# Reshaping a minibinder for Dioscorea diacylglycerol O-acyltransferase

The surface this binder covers is a β-strand edge flanked by hydrophobic helices, on a diacylglycerol O-acyltransferase from Dioscorea. All structures and binding changes described here come from computer prediction, with nothing measured in the lab.

Target sequence: MADEEPVSPTGQYMSSSVLNVAFLVVFETLMPIHDSQAITALQSIFLPINPRFSSIMVRDEHGVQKWRKVEVKLEEHLKVPVFPQGLEQYDECLQDYMSSISMEPLTFSKPLWDLSIIKYPTSSAAGTFVFRLHHALGDGYSLMAALFACLKRTDDPSLPLTFLLLLRRKGCHQEEDGGVYFMSF

Starting binder sequence: RRRRLIQRIRIYYRYRGKLFRFTFDIYEDDDDGELTIELTISIVNDDDDDEEELFEAYRSLFG

Modelled complex:
Amino acid sequence: MADEEPVSPTGQYMSSSVLNVAFLVVFETLMPIHDSQAITALQSIFLPINPRFSSIMVRDEHGVQKWRKVEVKLEEHLKVPVFPQGLEQYDECLQDYMSSISMEPLTFSKPLWDLSIIKYPTSSAAGTFVFRLHHALGDGYSLMAALFACLKRTDDPSLPLTFLLLLRRKGCHQEEDGGVYFMSF
Amino acid sequence: RRRRLIQRIRIYYRYRGKLFRFTFDIYEDDDDGELTIELTISIVNDDDDDEEELFEAYRSLFG
């Protein structure tokens, strides 16, 4: 498919930066991670949700940035880092890794996302997914909706989700209460 | 009422020179299986944020 659509003004601004303007989205799991399940979710759920996940930014003859559909090779989008063996908890290794990739620009010759699969336990999780997503791909709501669709990790992922969002923030009342916000997806 | 944490999602987003952390905690109610999400917004390494600043970051990310 040779569809090309204009990049939004916000996306054009962010793509011109030397610095990486990607979100780091961290998912913690209660169970050990299996690569095949992540690959299947990316192929069958993530990629179909938004054509931009299978597109690159190109510049036409008039200088206008546009999205061009490309073939996605998932192996080029997956990172499975190897940490030093023998630790009971890998919190520091994970923090160091995340700091490192937050400084790396996403490669504009490929779709502007990647996924790191961390198969090491931390103090809070059995495994960790770290998505990097460039803001040019969409607004925060559309990006979060796509990620939530991939992460229906209850016993029955076919069930529809209805969300009541409780926002907790510092200083919402006299001393400690957080505000409560409701969000539907 | 008993709820269990089934998923935690954190988004790190740099806005106006500060690194914001959005934590989504997804709970499942033990009795009826209802899902709820709690969102906490904070600035990494800054305990003295204000509510307006947090809301501006939220709108920048999600608006």
């Amino acid at each position: 498919m040779a569809d090309e659509e204009p990049v939004s003004p916000t996306g054009q601004y962010m793509s011109s930066s030397v610095l990486n303007v990607a979100f780091l989205v961290v998912f913690e799991t209660l169970m050990p991670i299996h690569d095949s399940q992540a690959i299947t979710a990316l192929q069958s759920i993530f990629l179909p949700i938004n054509p931009r996940f299978s597109s690159i930014m190109v510049r036409d003859e008039h200088g206008v940035q546009k999205w061009r559909k490309v073939e996605v090779k998932l192996e080029e989008h997956l990172k499975v880092p190897v940490f030093p063996q023998g630790l009971e908890q890998y919190d520091e290794c994970l923090q160091d890794y995340m700091s490192s990739i937050s400084m790396e620009p996403l490669t504009f010759s490929k779709p502007l996302w990647d996924l790191s699969i961390i198969k090491y336990p931390t103090s809070s999780a059995a495994g960790t997914f770290v998505f990097r997503l460039h803001h040019a791909l969409g607004d925060g709501y559309s990006l979060m909706a796509a990620l939530f669709a991939c992460l229906k990790r209850t016993d029955d992922p076919s069930l529809p989700l209805t969300f009541l969002l409780l926002l907790r923030r510092k200083g919402c009342h006299q001393e400690e209460d957080g505000g409560v916000y409701f969000m539907s997806f | 009422r008993r709820r269990r944490l089934i998923q935690r999602i954190r988004i790190y987003y740099r806005y106006r020179g500060k690194l914001f952390r959005f934590t989504f905690d997804i709970y499942e109610d033990d009795d009826d299986g209802e899902l709820t999400i709690e969102l906490t917004i904070s600035i990494v390494n800054d305990d003295d944020d204000d509510e307006e600043e947090l809301f501006e970051a939220y709108r920048s990310l999600f608006g």

The 63-residue binder lays its first strand along target residues Leu24 to Val26, pairing backbone with backbone. Its helix reaches the target near Gly140. Each trial makes two swaps in the working design, meaning the best so far. Swaps always refer to the binder.

## Trial 1: p.Ile9Val and p.Leu54Met

Where does this variant land relative to the starting design?

Prediction: On par, so the working design is unchanged.

In the first strand, Val9 touches target Phe27 and Phe148 just as isoleucine does, so a smaller branched side chain seems sufficient. In the helix, Met54 gives up only leucine's faint contact with target Arg169.

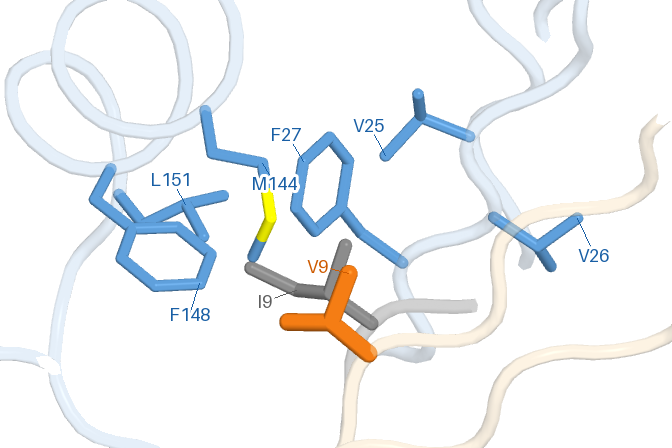
The p.Ile9Val swap near target Phe27 and Phe148, with the old side chain gray, the new one orange and target residues blue. Only one of the repeated predictions is pictured each time, with dashes for its possible hydrogen bonds; a bond that most other predictions lack is treated as absent in the text.

## Trial 2: p.Ile9Val and p.Leu39Asn

Does this variant gain or lose predicted affinity?

Prediction: It gains affinity and becomes the working design.

Val9 again keeps both aromatic partners. In the third strand, polar Asn39 loses leucine's contact with target Leu165, and binder Ile37 leaves target Phe148 as the pose shifts. Comparison with trial 1 points toward Asn39, though these lost contacts do not explain a gain.

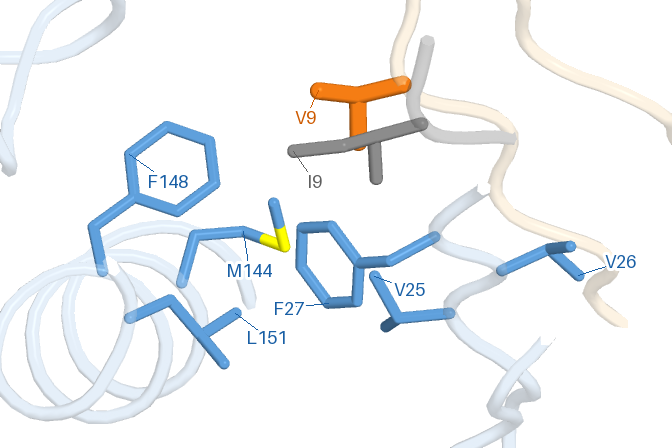
The p.Ile9Val swap amid target Val25, Phe27 and Phe148.

## Trial 3: p.Phe55Tyr and p.Leu61Trp

Is this a better, worse or equivalent binder in the model?

Prediction: A worse binder, so the pair is dropped.

Neither residue at helix position 55 holds a target contact. Leu61 rests on target Phe23 and makes backbone hydrogen bonds to His135 and Gly140. Trp61 keeps these and adds packing against His135, Gly140 and Met144, but binder Ser60 loses its bond to target His135. The double ring may be too bulky.

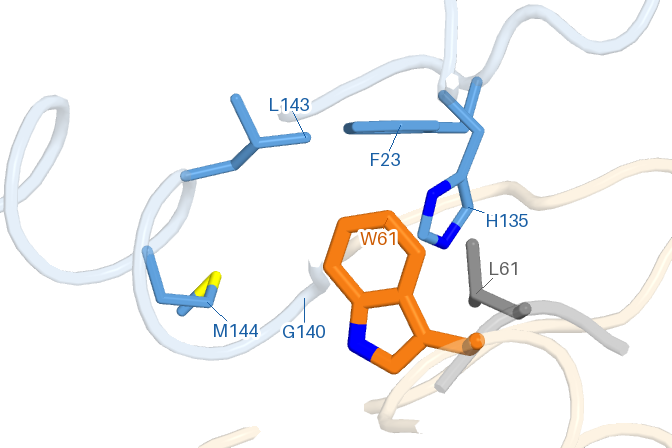
The p.Leu61Trp swap beside target Phe23, His135, Gly140 and Met144.

## Trial 4: p.Val9Asn and p.Phe24Ile

Suppose both swaps are present: is a poorer binder expected?

Prediction: Yes, a far poorer one, and it is discarded.

The model finds no reliable placement. Asparagine puts a polar amide where Val9 meets target Phe27 and Phe148, while isoleucine removes the second-strand ring that touches target Phe163. Either could undermine the hydrophobic interface.

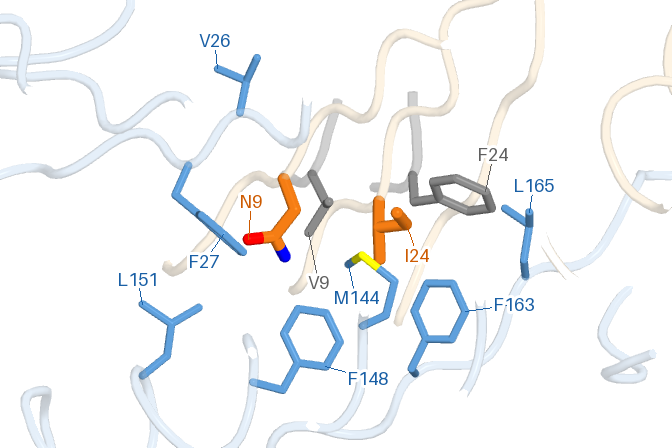
The p.Val9Asn and p.Phe24Ile swaps with target Phe27, Phe148 and Phe163.

## Trial 5: p.Tyr12Leu and p.Leu19Trp

What would you expect from these swaps?

Prediction: Probably weaker binding, so the working design stands.

Leu12 preserves the first strand's backbone bond to target Leu24 but loses tyrosine's packing on Val26 and Met98. In the second strand, Trp19 turns a glancing touch on target Ser102 into fuller contact, which apparently cannot compensate.

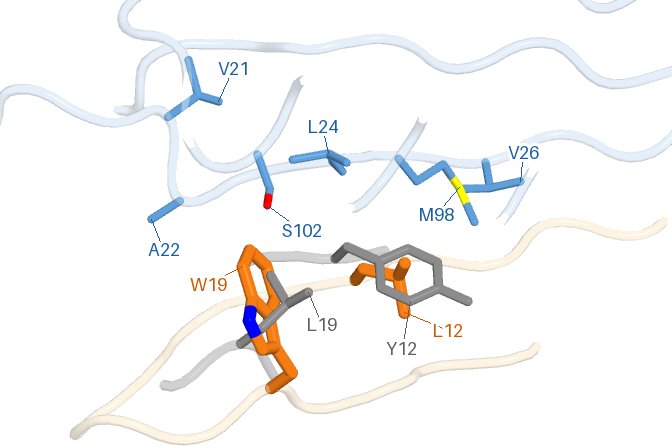
The p.Tyr12Leu and p.Leu19Trp swaps near target Val26, Met98 and Ser102.

## Trial 6: p.Gln7Gly and p.Leu61Ile

Is modelled binding tightened or loosened?

Prediction: Greatly loosened, by the look of it, and neither swap stays.

The binder's position becomes uncertain. Gln7 only grazes target Phe148, but glycine may make the first strand too flexible. Isoleucine branches close to the backbone, which could disturb the helix where Leu61 bonds to target His135 and Gly140.

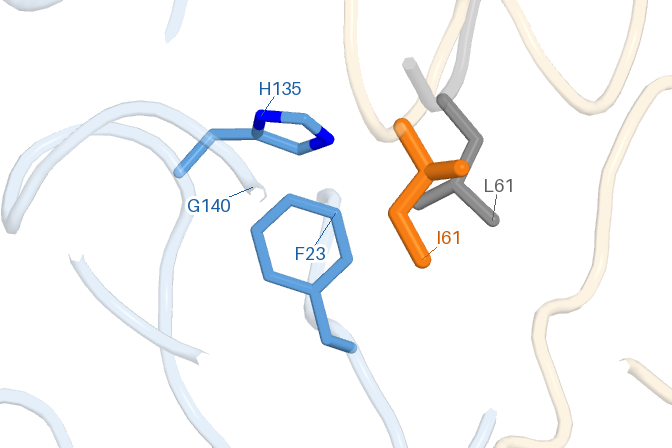
The p.Leu61Ile swap by target Phe23, His135 and Gly140.

## Trial 7: p.Arg10Tyr and p.Phe55Met

Where does this variant fall against the working design?

Prediction: About level, and the working design remains.

Tyr10 retains arginine's backbone bond to target Val26 and adds packing on Val26 and Glu28. Position 55 stays off the interface. Strand pairing uses backbone atoms, which may explain why such a different side chain is tolerated.

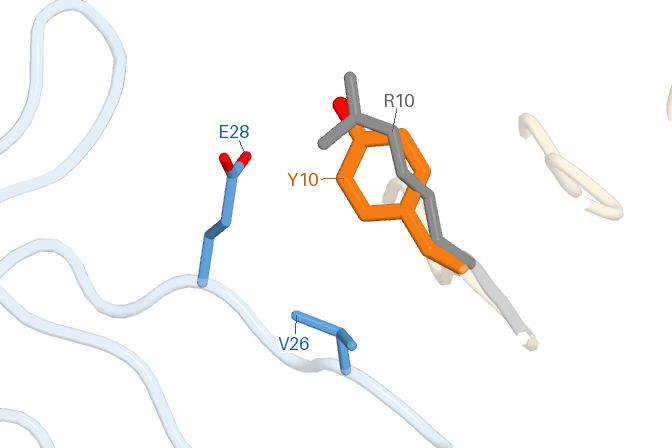
The p.Arg10Tyr swap alongside target Val26 and Glu28.

## Trial 8: p.Tyr12Leu and p.Leu61Tyr

Is affinity predicted to rise or fall?

Prediction: It falls sharply, and the variant is set aside.

No dependable complex emerges. Leu12 again removes the ring that covers target Val26 and Met98. The drop exceeds that in trial 5, casting suspicion on Tyr61, whose hydroxyl may fit poorly near target Phe23.

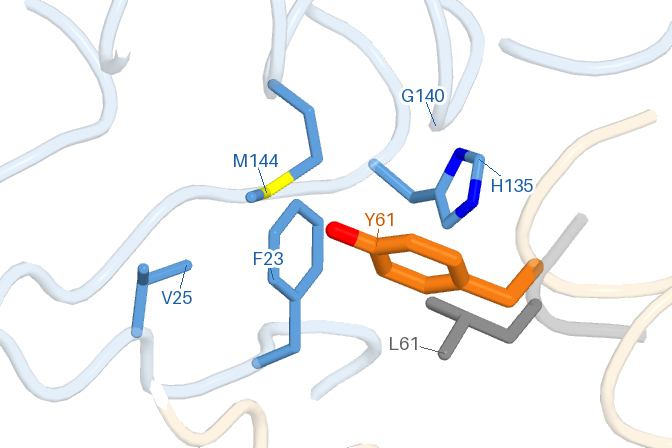
The p.Leu61Tyr swap near target Phe23, His135 and Met144.

## Trial 9: p.Ile11Val and p.Phe24Ala

How does this pair rate: better, worse or equivalent?

Prediction: Worse, so it is not kept.

Ile11 reaches from the first strand to target Phe23, Val25 and Met144, and binder Phe24 touches target Phe163. Shrinking both could leave gaps in the hydrophobic packing, though the new pose is too uncertain to show this.

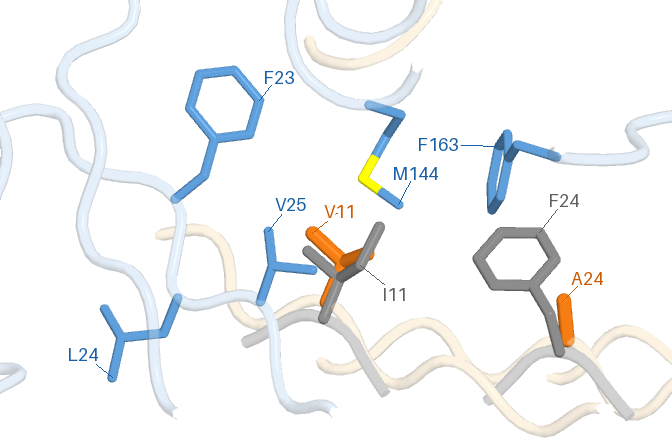
The p.Ile11Val and p.Phe24Ala swaps with target Phe23, Val25, Met144 and Phe163.

## Trial 10: p.Ile6Val and p.Arg14Glu

Would these first-strand swaps make a poorer binder in the model?

Prediction: Yes, a poorer one, and both are left behind.

Ile6 brushes target Arg153 and Asp155, whereas Val6 packs against Asp155 and forms backbone bonds with Thr154. However, Glu14 loses arginine's hydrogen bond to target Ser102, and binder Ile11, Tyr13 and Ser60 lose contacts around target Phe23 and His135. These losses may outweigh the gains.

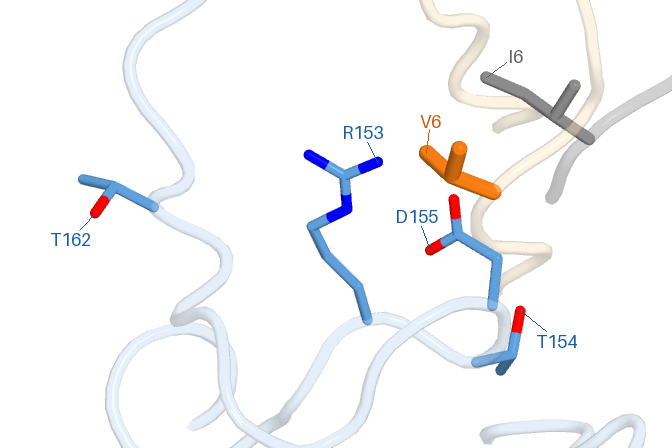
The p.Ile6Val swap beside target Arg153, Thr154 and Asp155.

## Trial 11: p.Gln7Pro and p.Leu61Met

What should happen to modelled binding here?

Prediction: Likely weaker binding, leaving the working design in place.

Pro7 trades a slight touch on target Phe148 for packing on Leu151 and Thr154, and Met61 reproduces leucine's contacts. These changes do not explain the decline, but proline lacks a backbone NH and may distort the strand.

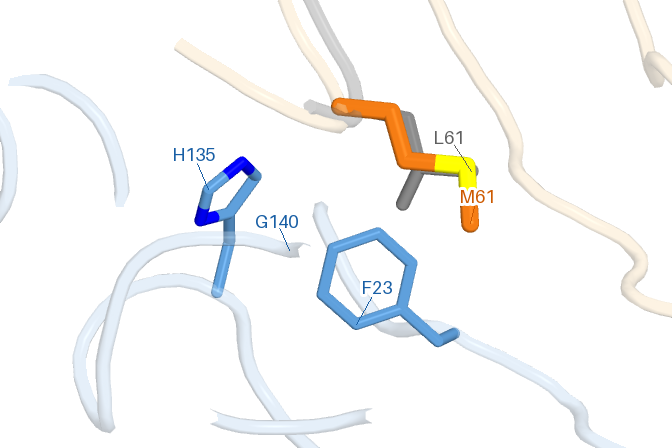
The p.Leu61Met swap with target Phe23, His135 and Gly140.

## Trial 12: p.Ile6Gln and p.Tyr13Leu

Does the predicted grip tighten or loosen?

Prediction: It appears to loosen greatly, and the pair is rejected.

The model cannot settle on a placement. Ile6 has only marginal contacts, while first-strand Tyr13 lies against target Val21, Phe23 and His135. Losing that broad ring is the likelier cause, although Gln6 may contribute.

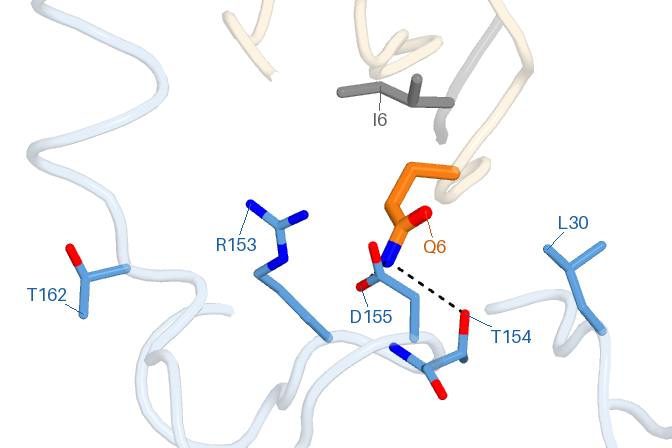
The p.Ile6Gln swap near target Arg153, Thr154 and Asp155.

## Trial 13: p.Gln7Leu and p.Leu61Phe

Does this variant land above or below the working design?

Prediction: Above it, and both swaps carry forward.

Where glutamine skims target Phe148, hydrophobic Leu7 nestles against both Phe27 and Phe148. Phe61 keeps leucine's contacts and adds packing on target His135 and Gly140, perhaps because its ring fits without tryptophan's bulk or tyrosine's hydroxyl. Binder Arg8 also gains a backbone bond to target Glu28, extending the strand pairing. Either swap, or both, could be responsible.

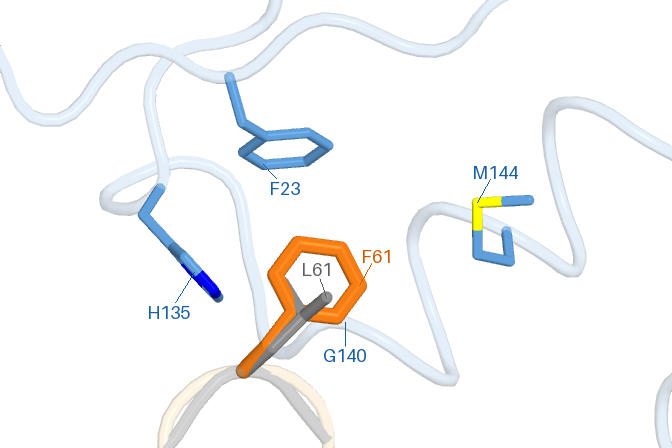
The p.Leu61Phe swap by target Phe23, His135 and Gly140, with the old binder laid onto the new pose.

## Trial 14: p.Tyr58Phe and p.Phe61Leu

Is computed affinity gained or lost?

Prediction: It is lost, so Tyr58 and Phe61 stay.

Returning to Leu61 removes the ring's packing on target His135 and Gly140. Helix residue 58 sheds its hydroxyl and moves from target Phe182 to Met183. The result fits a preference for Phe61 without isolating it.

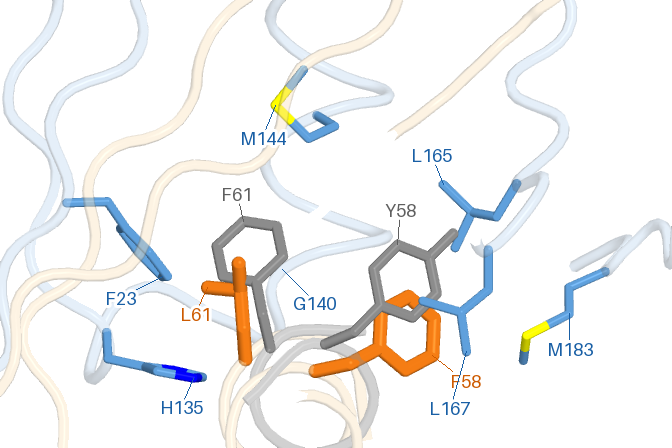
The p.Phe61Leu and p.Tyr58Phe swaps with target Phe23, His135, Gly140 and Met183.

## Trial 15: p.Leu7Asn and p.Leu35Ile

Better, worse or equivalent: how does the model judge this binder?

Prediction: Worse, and the working design holds.

Asn7 leaves target Phe27 and Phe148 to touch Thr154 and hydrogen-bond with the Lys152 backbone. Binder Arg8 loses its pairing with target Glu28, while third-strand Ile35 picks up only faint contacts. A polar bond seems a poor trade for covering two aromatic rings.

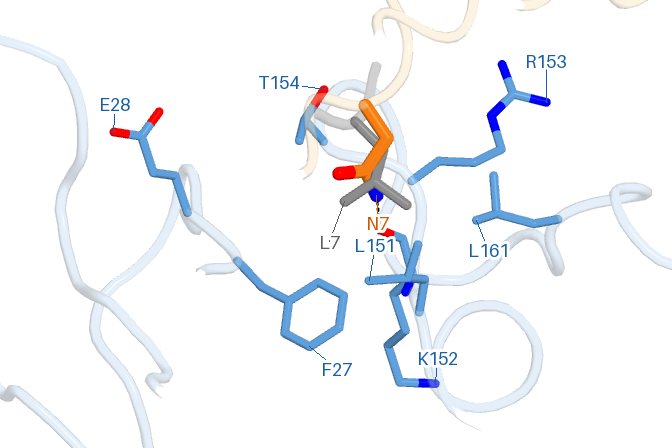
The p.Leu7Asn swap near target Phe27, Lys152 and Thr154.

## Trial 16: p.Ile11Phe and p.Phe61Asn

With these swaps present, is the binder expected to be poorer?

Prediction: Yes, much poorer, and neither is retained.

No trustworthy pose is found. Phe11 may crowd the space that isoleucine fills against target Val25 and Met144, while small, polar Asn61 cannot supply a ring's packing on target Phe23.

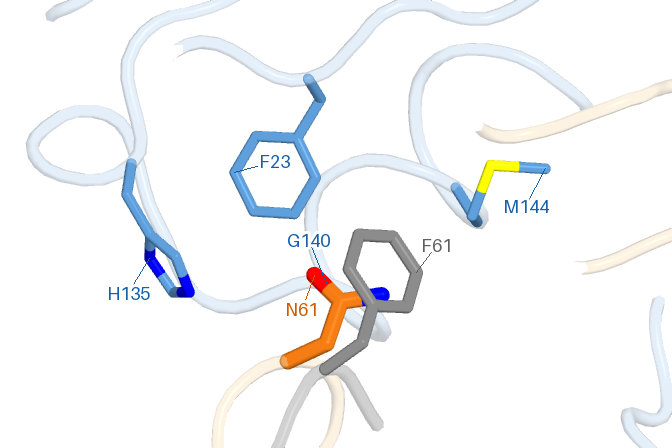
The p.Phe61Asn swap amid target Phe23, His135, Gly140 and Met144.

## Trial 17: p.Thr36Asn and p.Phe62Leu

What would you anticipate from this pair?

Prediction: Probably weaker binding, so nothing is carried forward.

Third-strand position 36 has no lasting target contact either way. In the helix, Leu62 forms a backbone bond to target Gly140 but loses phenylalanine's packing on Gly140 and Tyr141. A flat ring may cover that spot better.

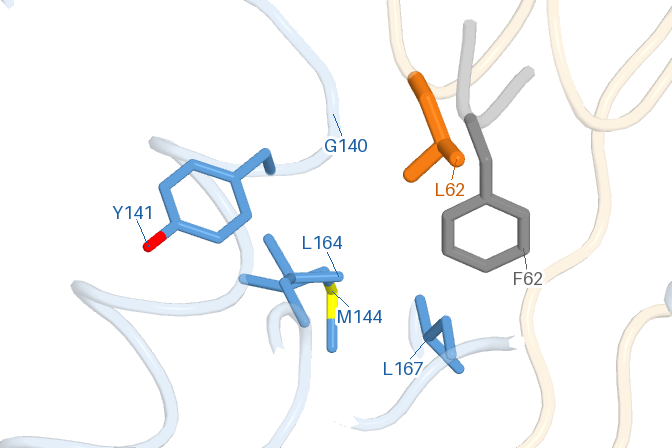
The p.Phe62Leu swap beside target Gly140 and Tyr141.

## Trial 18: p.Arg2Asn and p.Arg10Lys

Do these swaps tighten or loosen predicted binding?

Prediction: They seem to tighten it, giving a new working design.

Loop position 2 stays clear of the target. Lys10 keeps arginine's backbone bond to target Val26 and its salt bridge to Glu28, but loses side-chain packing on Val26. The pose shifts, and the contacts leave the gain unexplained.

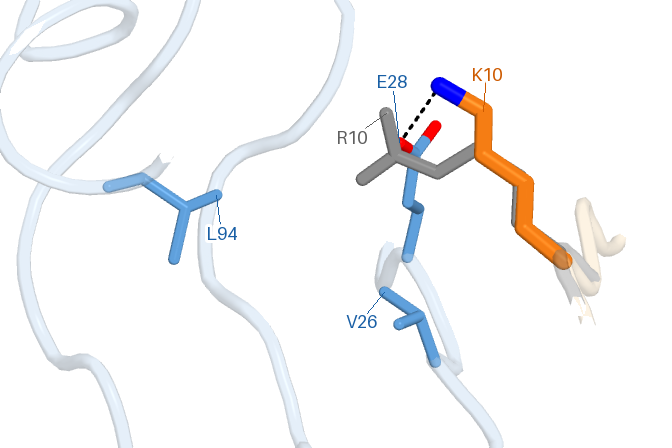
The p.Arg10Lys swap alongside target Val26 and Glu28.

## The resulting design

Trial 18 yields the overall best design, predicted to bind far better than the start, with a confidently modelled interface. It carries p.Arg2Asn, p.Gln7Leu, p.Ile9Val, p.Arg10Lys, p.Leu39Asn and p.Leu61Phe.

Final binder sequence: RNRRLILRVKIYYRYRGKLFRFTFDIYEDDDDGELTIENTISIVNDDDDDEEELFEAYRSFFG

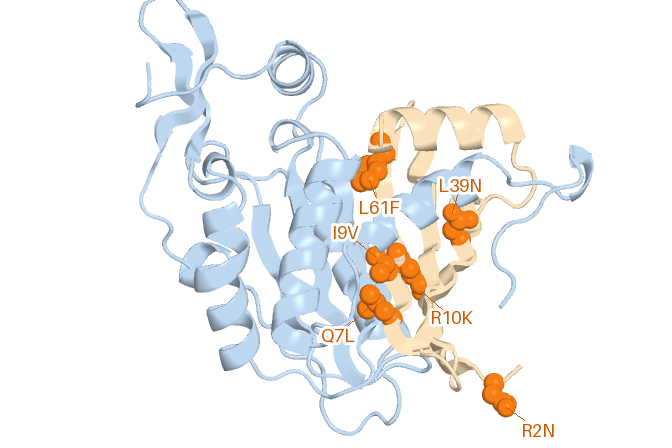
The final complex, with the target pale blue, the binder pale orange and side chains that differ from the start as orange spheres.

## What this target wants

The predictions favor a binder strand whose positions 8, 10 and 12 pair with the backbone of target Glu28, Val26 and Leu24. Between these, they favor aliphatic side chains: Leu7 and valine or isoleucine at 9 against target Phe27 and Phe148, and Ile11 against Val25 and Met144. Lys10 complements the charge of target Glu28, although tyrosine appears tolerated there.

Aromatic rings are favored at binder Tyr12, over target Val26 and Met98, and at Tyr13, Phe61 and Phe62, around the target's Phe23, His135 and Gly140 patch. Binder Phe24 adds hydrophobic contact, ending up against target Leu167.

Because swaps come in pairs, individual preferences remain inferences. Still, the predictions argue against glycine or proline at 7, asparagine at 7, 9 or 61, resizing Ile11, and replacing these rings with smaller side chains. At 61 they favor phenylalanine over both tyrosine and tryptophan.